# Side-chain replacements in a minibinder against a DUF3168 domain-containing protein

The starting design was a helical minibinder of 64 residues with no reliably predicted position on its target, a DUF3168 domain-containing protein. All structures and binding effects described here came from computational prediction, and none was measured.

Target sequence: MKEINQAIYDEVFKIPLALGYSTYNYLPDTASYPFVYLGEQFGVPIQVKSPGSLVGSSIVTLHIYGAKEKRRQVTDMLSAITLKAKRIARADVYSVAFASDKPQIIQDNSTSTMLWHGILELEFNYLN

Starting binder sequence: DELVREIEEELKEIDRKAKSLGKEAKERFFNREQKKMAKRLKKKYPGVSSRRIFRILIDFMMSQ

Backbone model:
């Protein structure tokens, strides 16, 4: 039995893989555009009066990086990942429901080459 | 500019040291060493953000 945040993380990680995207939870020494990186996760347990109840939320953040001429590709990836995430109903032994998404796209000009950086925060509610 | 050059030089050295490692060991070594580098550089260069360093890492990854 997985810890609840790990269980949710694993289900989210599967989504870009199932969509055929190059997906990492570590930085590879070489890569090509586009790629998905799963970075941050925060769990927010909710204190409840019922002993033995596990209730809370988990937020998983995905980062999508695309070439300067491929803004639409990044926005399509953000949308496709969100659509799949909305269908998640279980993670390991836990009941899970999609709560919200917060997509962003940023034009990153901080080096001599420009890239598109998509940021997708996915929030899930869980109940054990 | 000086930050970019320093990062590129260090990443090349990290990549060279990892050359004889198997795939998983190479990836673990690269990630450990680039995190150490990022921490050191943030102390050395006031005002340098983790995002700036990460962006330079992406450029390096793309150039391989």
């Amino acid at each position: 039995m997985k810890e609840i945040n790990q269980a949710i993380y694993d289900e989210v990680f599967k989504i870009p893989l199932a969509l055929g995207y190059s997906t990492y939870n570590y930085l590879p020494d070489t890569a090509s555009y586009p790629f998905v990186y799963l970075g941050e996760q925060f769990g927010v347990p909710i204190q409840v009066k019922s002993p033995g109840s596990l209730v809370g939320s988990s937020i998983v953040t995905l980062h999508i990086y695309g070439a300067k001429e491929k803004r639409r590709q990044v926005t399509d990836m953000l949308s496709a990942i969100t659509l799949k995430a909305k269908r998640i109903a279980r993670a390991d032994v836990y009941s899970v429901a999609f709560a919200s998404d917060k997509p962003q796209i940023i034009q990153d000009n901080s080096t001599s080459t420009m890239l598109w950086h998509g940021i997708l925060e996915l929030e899930f509610n869980y109940l054990n | 500019d000086e930050l970019v050059r320093e990062i590129e030089e260090e990443l090349k050295e990290i990549d060279r040291k990892a050359k004889s490692l198997g795939k998983e060991a190479k990836e673990r070594f690269f990630n450990r060493e680039q995190k150490k580098m990022a921490k050191r550089l943030k102390k050395k260069y006031p005002g340098v953000s983790s995002r700036r360093i990460f962006r330079i890492l992406i450029d390096f990854m793309m150039s391989q």

Each step replaced one or two residues in the working design, meaning the best binder up to that point, and was judged against it.

## Binder helix 3 and position 34

The first step was D59→M, which exchanged an acidic side chain on helix 3 for a flexible, nonpolar one. Without a settled pose, no target partner could be assigned to D59 or any other starting residue. Predicted affinity was lower, and the variant's placement was also uncertain.

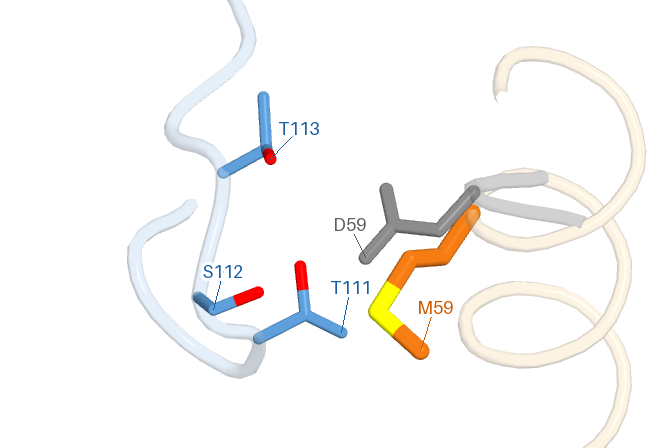
D59→M, with the old side chain in gray, the new one in orange and target residues T111, S112 and T113 in blue. In every panel, a dashed line is a polar contact in that particular model; only those that persist from model to model count as bonds in the text.

D59→V put a smaller, branched hydrophobic residue at the same position. Computed binding went down, again without a dependable pose. Neither nonpolar substitute for the aspartate was kept.

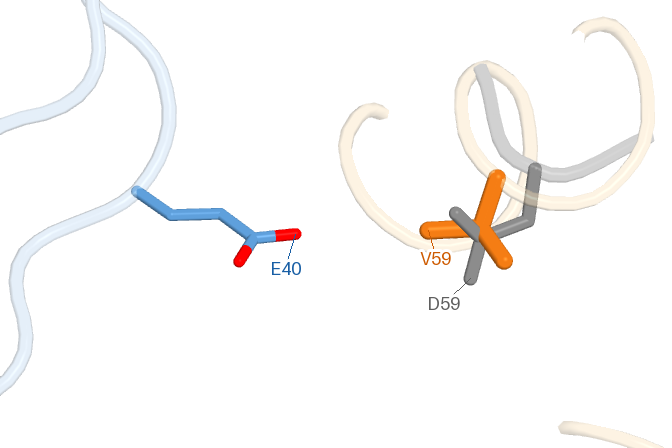
D59→V and target E40, with the old binder laid onto the new pose.

R55→K, a turn earlier on helix 3, retained the positive charge but exchanged the guanidinium group for an amine. The variant was predicted to bind more weakly. Lysine offers fewer hydrogen-bond donors, although there were no reliable contacts to connect this with the result.

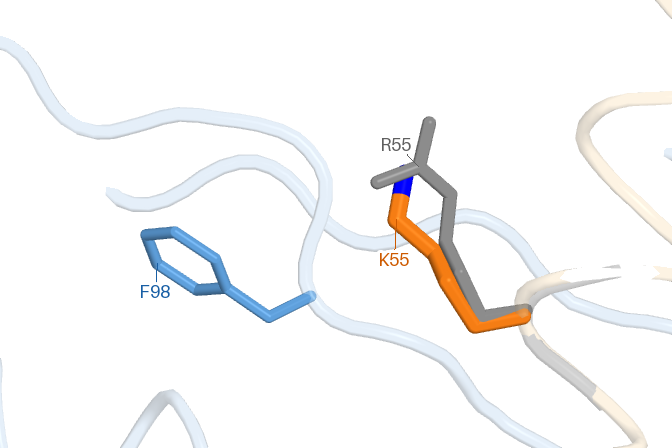
R55→K and target F98, with the old binder superimposed on the new pose.

I58→A cut a bulky hydrophobic side chain on the same helix down to a methyl group. The modelled interface deteriorated. The pose stayed unresolved, so a loss of nonpolar surface was only a possible explanation.

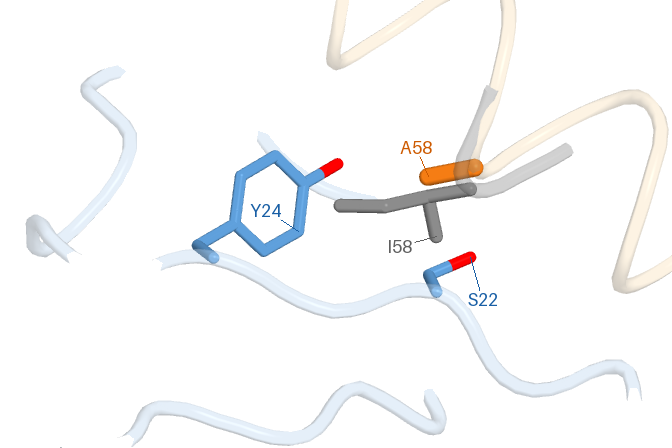
I58→A with target S22 and Y24, the old binder overlaid on the new pose.

Q34→R/D59→E added a positive charge to helix 2 and lengthened the acidic side chain on helix 3. Predicted binding was weaker. No clear binding mode emerged, and the effects of the two replacements could not be separated.

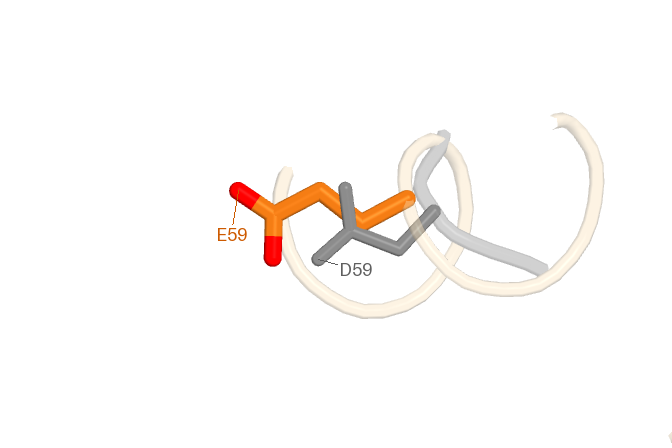
D59→E, with the old binder laid onto the new pose and no target residue near enough to draw.

L57→I/D59→A moved the branch point of one helix 3 side chain toward the backbone and removed the carboxylate of another. Computed binding went down. The binder still lacked a defined site, leaving no contacts to account for the decline.

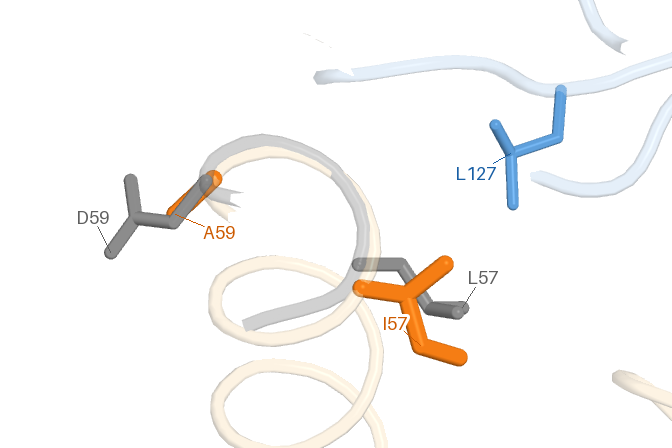
L57→I/D59→A and target L127, with the old binder superimposed on the new pose.

R55→G removed the arginine side chain altogether. Predicted affinity was lower, and the starting sequence remained the working design. Glycine tends to destabilize helices, but the uncertain pose gave no evidence on the cause.

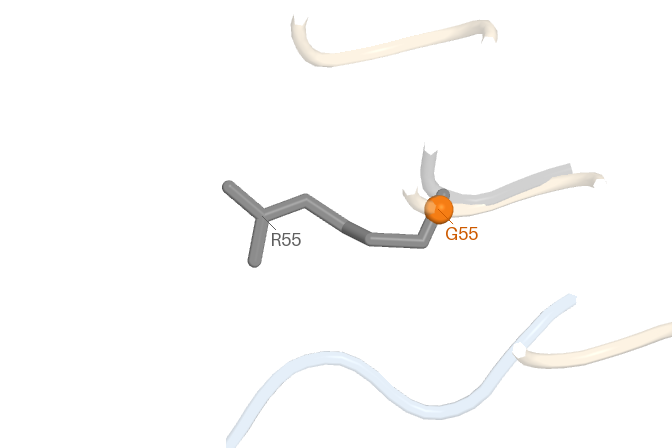
R55→G, with the old binder overlaid on the new pose and no target residue within drawing distance.

L57→M exchanged the branched leucine, which had no assignable partner, for a longer, unbranched side chain. The variant was predicted to bind much more tightly and became the working design. It adopted a well-defined pose in which M57 rested against target L27. The flexible methionine may have fitted against this loop residue in a way that branched side chains could not, though that contact alone hardly explained so large a change.

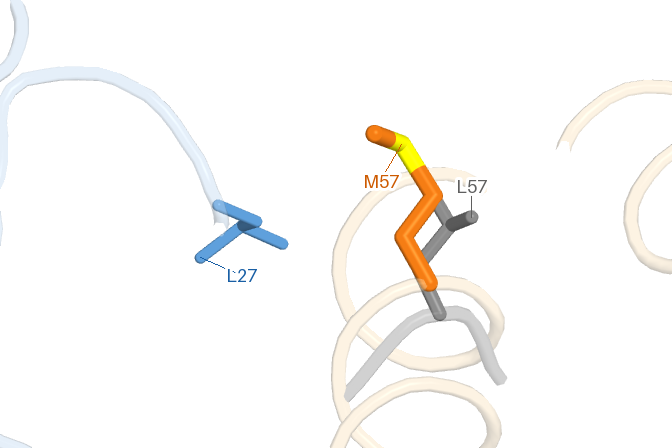
L57→M beside target L27.

## Polar side chains facing target D108, L27 and I106

R55→Q substituted a shorter, neutral amide for the arginine. In the new working design, R55 formed a salt bridge with target D108 and hydrogen bonds to T111 and the backbone of D108 and T113, while lying against D108, T111 and L115. Computed binding went down sharply, and the pose became uncertain. Glutamine probably lacked both the charge and the reach to hold this network together.

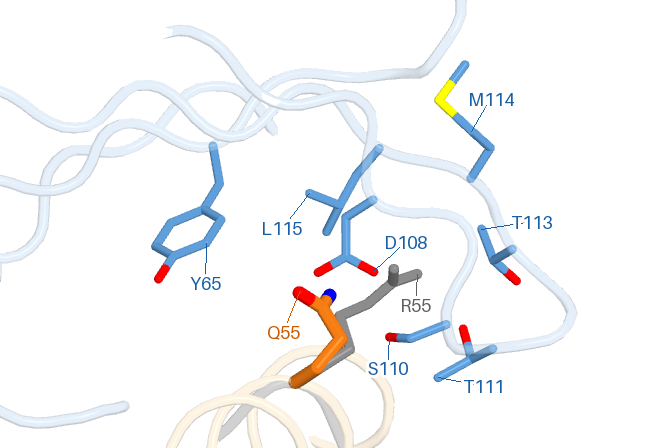
R55→Q laid onto the earlier design's pose, with target residues including D108, T111, T113 and L115.

Q34→F placed an aromatic ring on helix 2, where the glutamine had touched target L27 and hydrogen-bonded to its backbone. Predicted binding was far weaker, and the binder could no longer be placed reliably. A phenylalanine side chain cannot supply that hydrogen bond, which plausibly contributed to the loss.

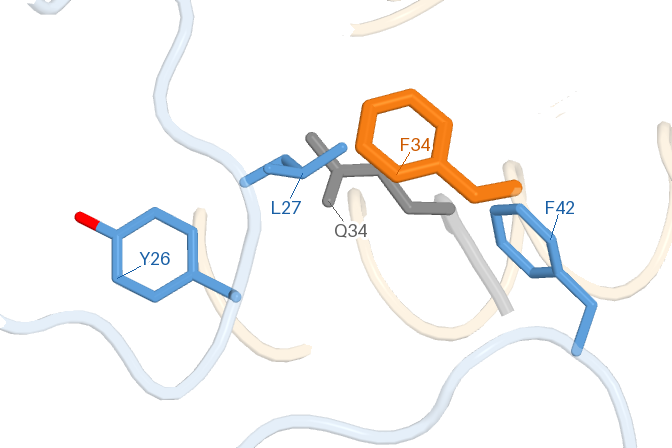
Q34→F with target Y26, L27 and F42.

R51→Y replaced a helix 3 arginine that only grazed target I106. The modelled interface deteriorated severely, and no dependable pose remained. The arginine's marginal contact did not explain the result.

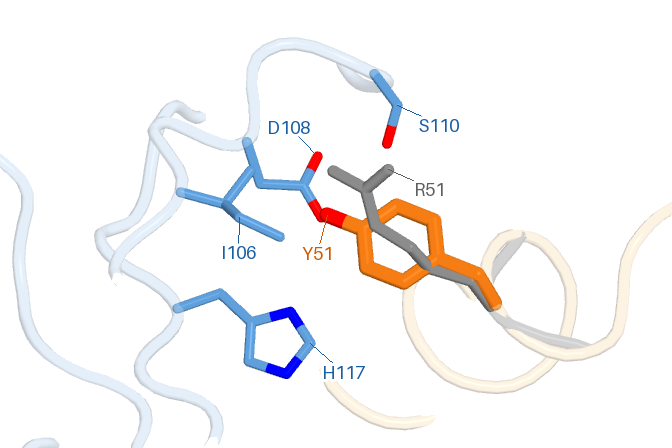
R51→Y superimposed on the earlier design's pose, with target I106, D108, S110 and H117.

## The target's aromatic patch and adjoining loop

I58→M introduced a longer, more flexible side chain where the isoleucine sat against the rings of target Y33, F35 and Y65. Predicted affinity was much lower. M58 kept those partners and also reached target L27, but binder M61 shifted from target T30, A31 and F35 toward D29, and binder D15 came close to that same acidic residue. The disturbed packing and the approach of like charges may have outweighed the added contact.

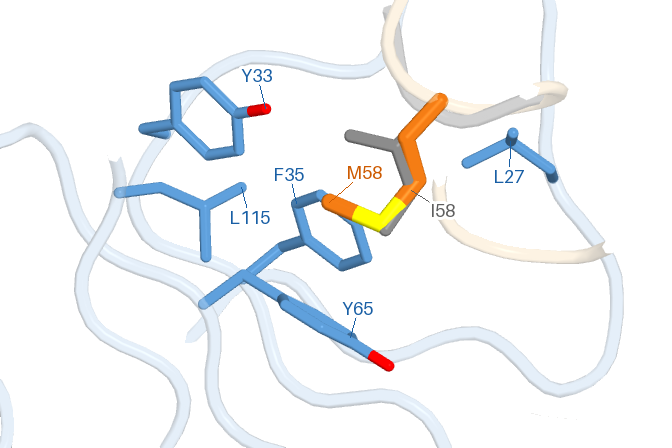
I58→M among target L27, Y33, F35, Y65 and L115.

F30→Y/Q34→R altered neighboring turns of helix 2. F30 had lain against target Y26 and P28, and Q34 had engaged target L27 and its backbone. This variant was predicted to bind far more weakly. Y30 touched only Y26, while R34 gave up L27 for a hydrogen bond to target Y37. Losing the backbone bond would fit the result for Q34→F as well, but neither replacement was tested alone.

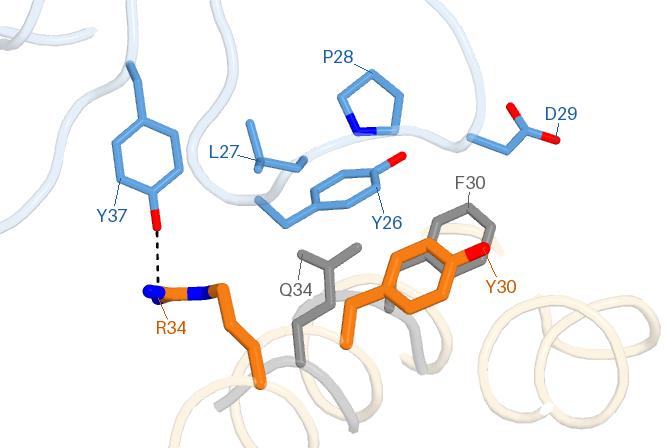
F30→Y/Q34→R with target Y26, L27, P28, D29 and Y37.

I58→V shortened by one carbon the side chain that met target Y33, F35 and Y65. Computed binding fell steeply. V58 contacted target L27 and F35 but neither tyrosine, suggesting that it was too short to span the patch.

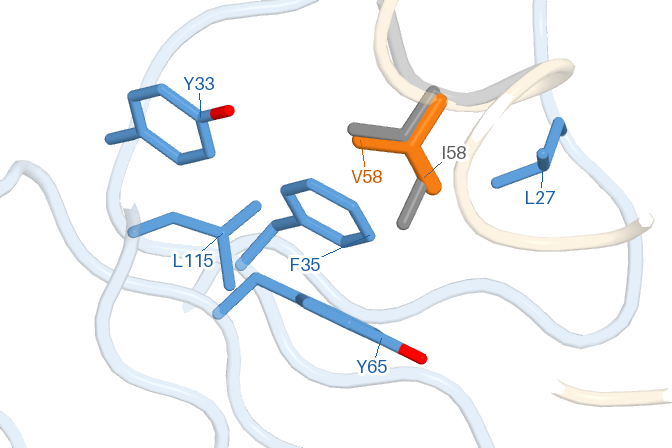
I58→V with target L27, Y33, F35, Y65 and L115.

I58→F presented a large aromatic ring to the same target rings. Predicted binding was much weaker, and the pose lost its definition. Phenylalanine was possibly too bulky and rigid for the site. Together with the methionine and valine variants, this pointed to a need for isoleucine's particular shape, and the working design kept I58.

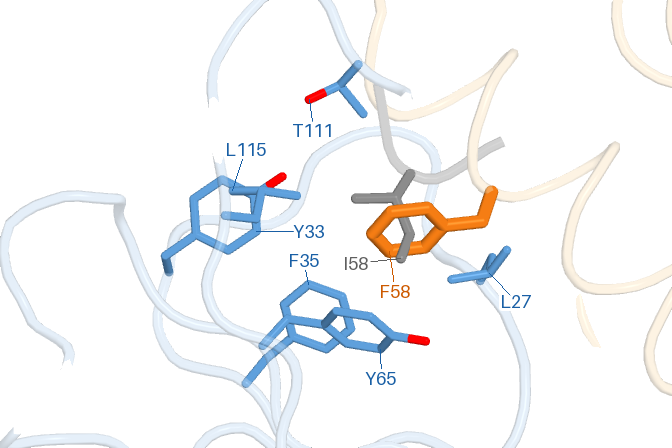
I58→F with target residues including Y33, F35 and Y65.

## Contacts with target Y37 and the loop from N25 to A31

A38→R/M61→V lengthened a side chain on helix 2 and shortened one on helix 3. A38 had made no consistent contact, whereas M61 had touched target L27, P28, T30, A31 and F35. Predicted affinity was higher, and both replacements entered the working design. R38 formed a hydrogen bond to target Y37, V61 retained L27, T30 and A31, and binder N31 gained a hydrogen bond to target N25. Reaching Y37 without sacrificing Q34 may have helped, as may a smaller residue against the loop, but their contributions were not isolated.

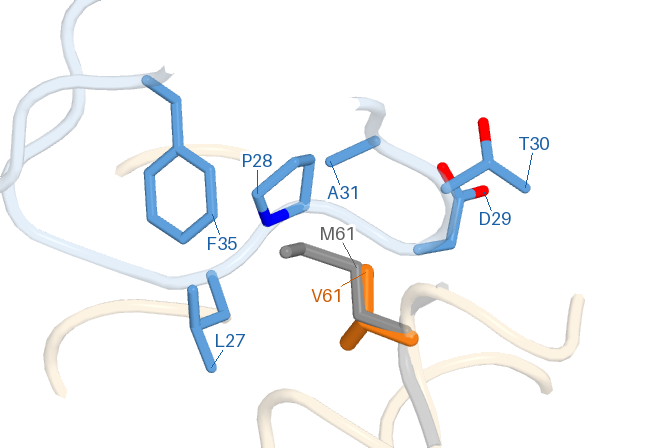
M61→V with target residues L27 to A31 and F35.

F30→S put a small polar residue in place of the helix 2 ring that leaned on target Y26 and P28. The modelled interface improved, and the replacement was retained. S30 still touched Y26, binder Q34 gained contact with that tyrosine, and binder E27 now lay against target N25 and hydrogen-bonded to it. Binder N31 lost its recently gained bond to N25, and V61 lost contact with target L27 and T30. Removing the ring probably let helix 2 settle more closely along the start of the loop.

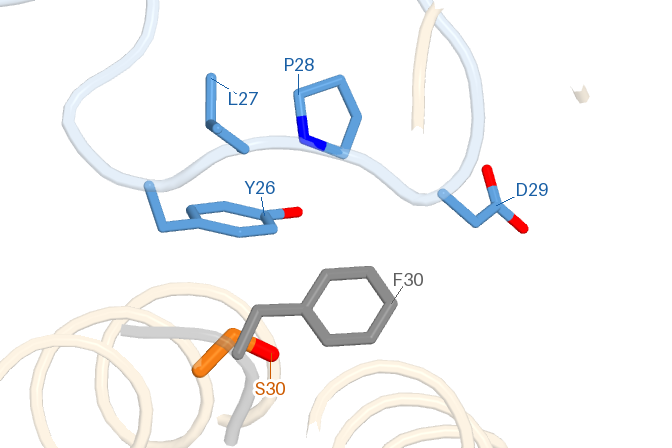
F30→S with target Y26, L27, P28 and D29.

## The resulting interface

The best design of the series carried F30→S/A38→R/L57→M/M61→V. Its interface was modelled with confidence, and its predicted binding was far stronger than that of the start.

Final binder sequence: DELVREIEEELKEIDRKAKSLGKEAKERFSNREQKKMRKRLKKKYPGVSSRRIFRIMIDFVMSQ

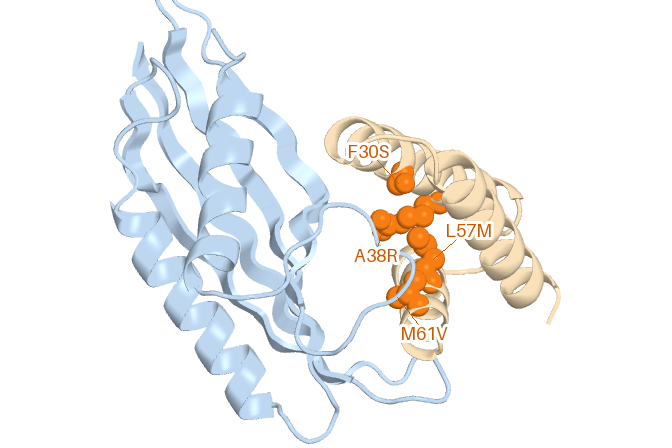
The whole final complex, with the target in pale blue, the binder in pale orange and the side chains that differ from the start as orange spheres.

Helix 2 supplied largely polar contacts: E27 hydrogen-bonded to target N25, N31 to the backbone of N25, Q34 to the backbone of L27, and R38 to Y37. Helix 3 provided the hydrophobic center, where F54, M57, I58 and M62 between them covered target L27, Y33, F35, Y37 and Y65. On one side of this center, binder R52, R55 and D59 held the target segment from D108 to T113. On the other, binder V61 made a backbone-to-backbone hydrogen bond with target A31, while binder D15 and Q64 touched target D29 and T30, respectively.

## What the predictions favored

The predictions favored a closely fitted hydrophobic center, with a flexible methionine at binder position 57 against target L27 and an isoleucine at 58 across target Y33, F35 and Y65. Around it, they favored arginine at 55 to pair with target D108 and the nearby backbone, glutamine at 34 to bond to the backbone of target L27, and a small serine at 30 beside target Y26. Arginine at 38 and valine at 61 were supported only as a pair.

The replacements to avoid were those that made binder position 58 smaller, longer or aromatic, removed the arginine at 55, or gave up the backbone hydrogen bond made by Q34. Arginine was also strongly preferred to tyrosine at 51, despite its slight contact. Aspartate at 59, which ultimately hydrogen-bonded to target T111, fared better than methionine or valine, although those comparisons were made before the binder had a reliable pose.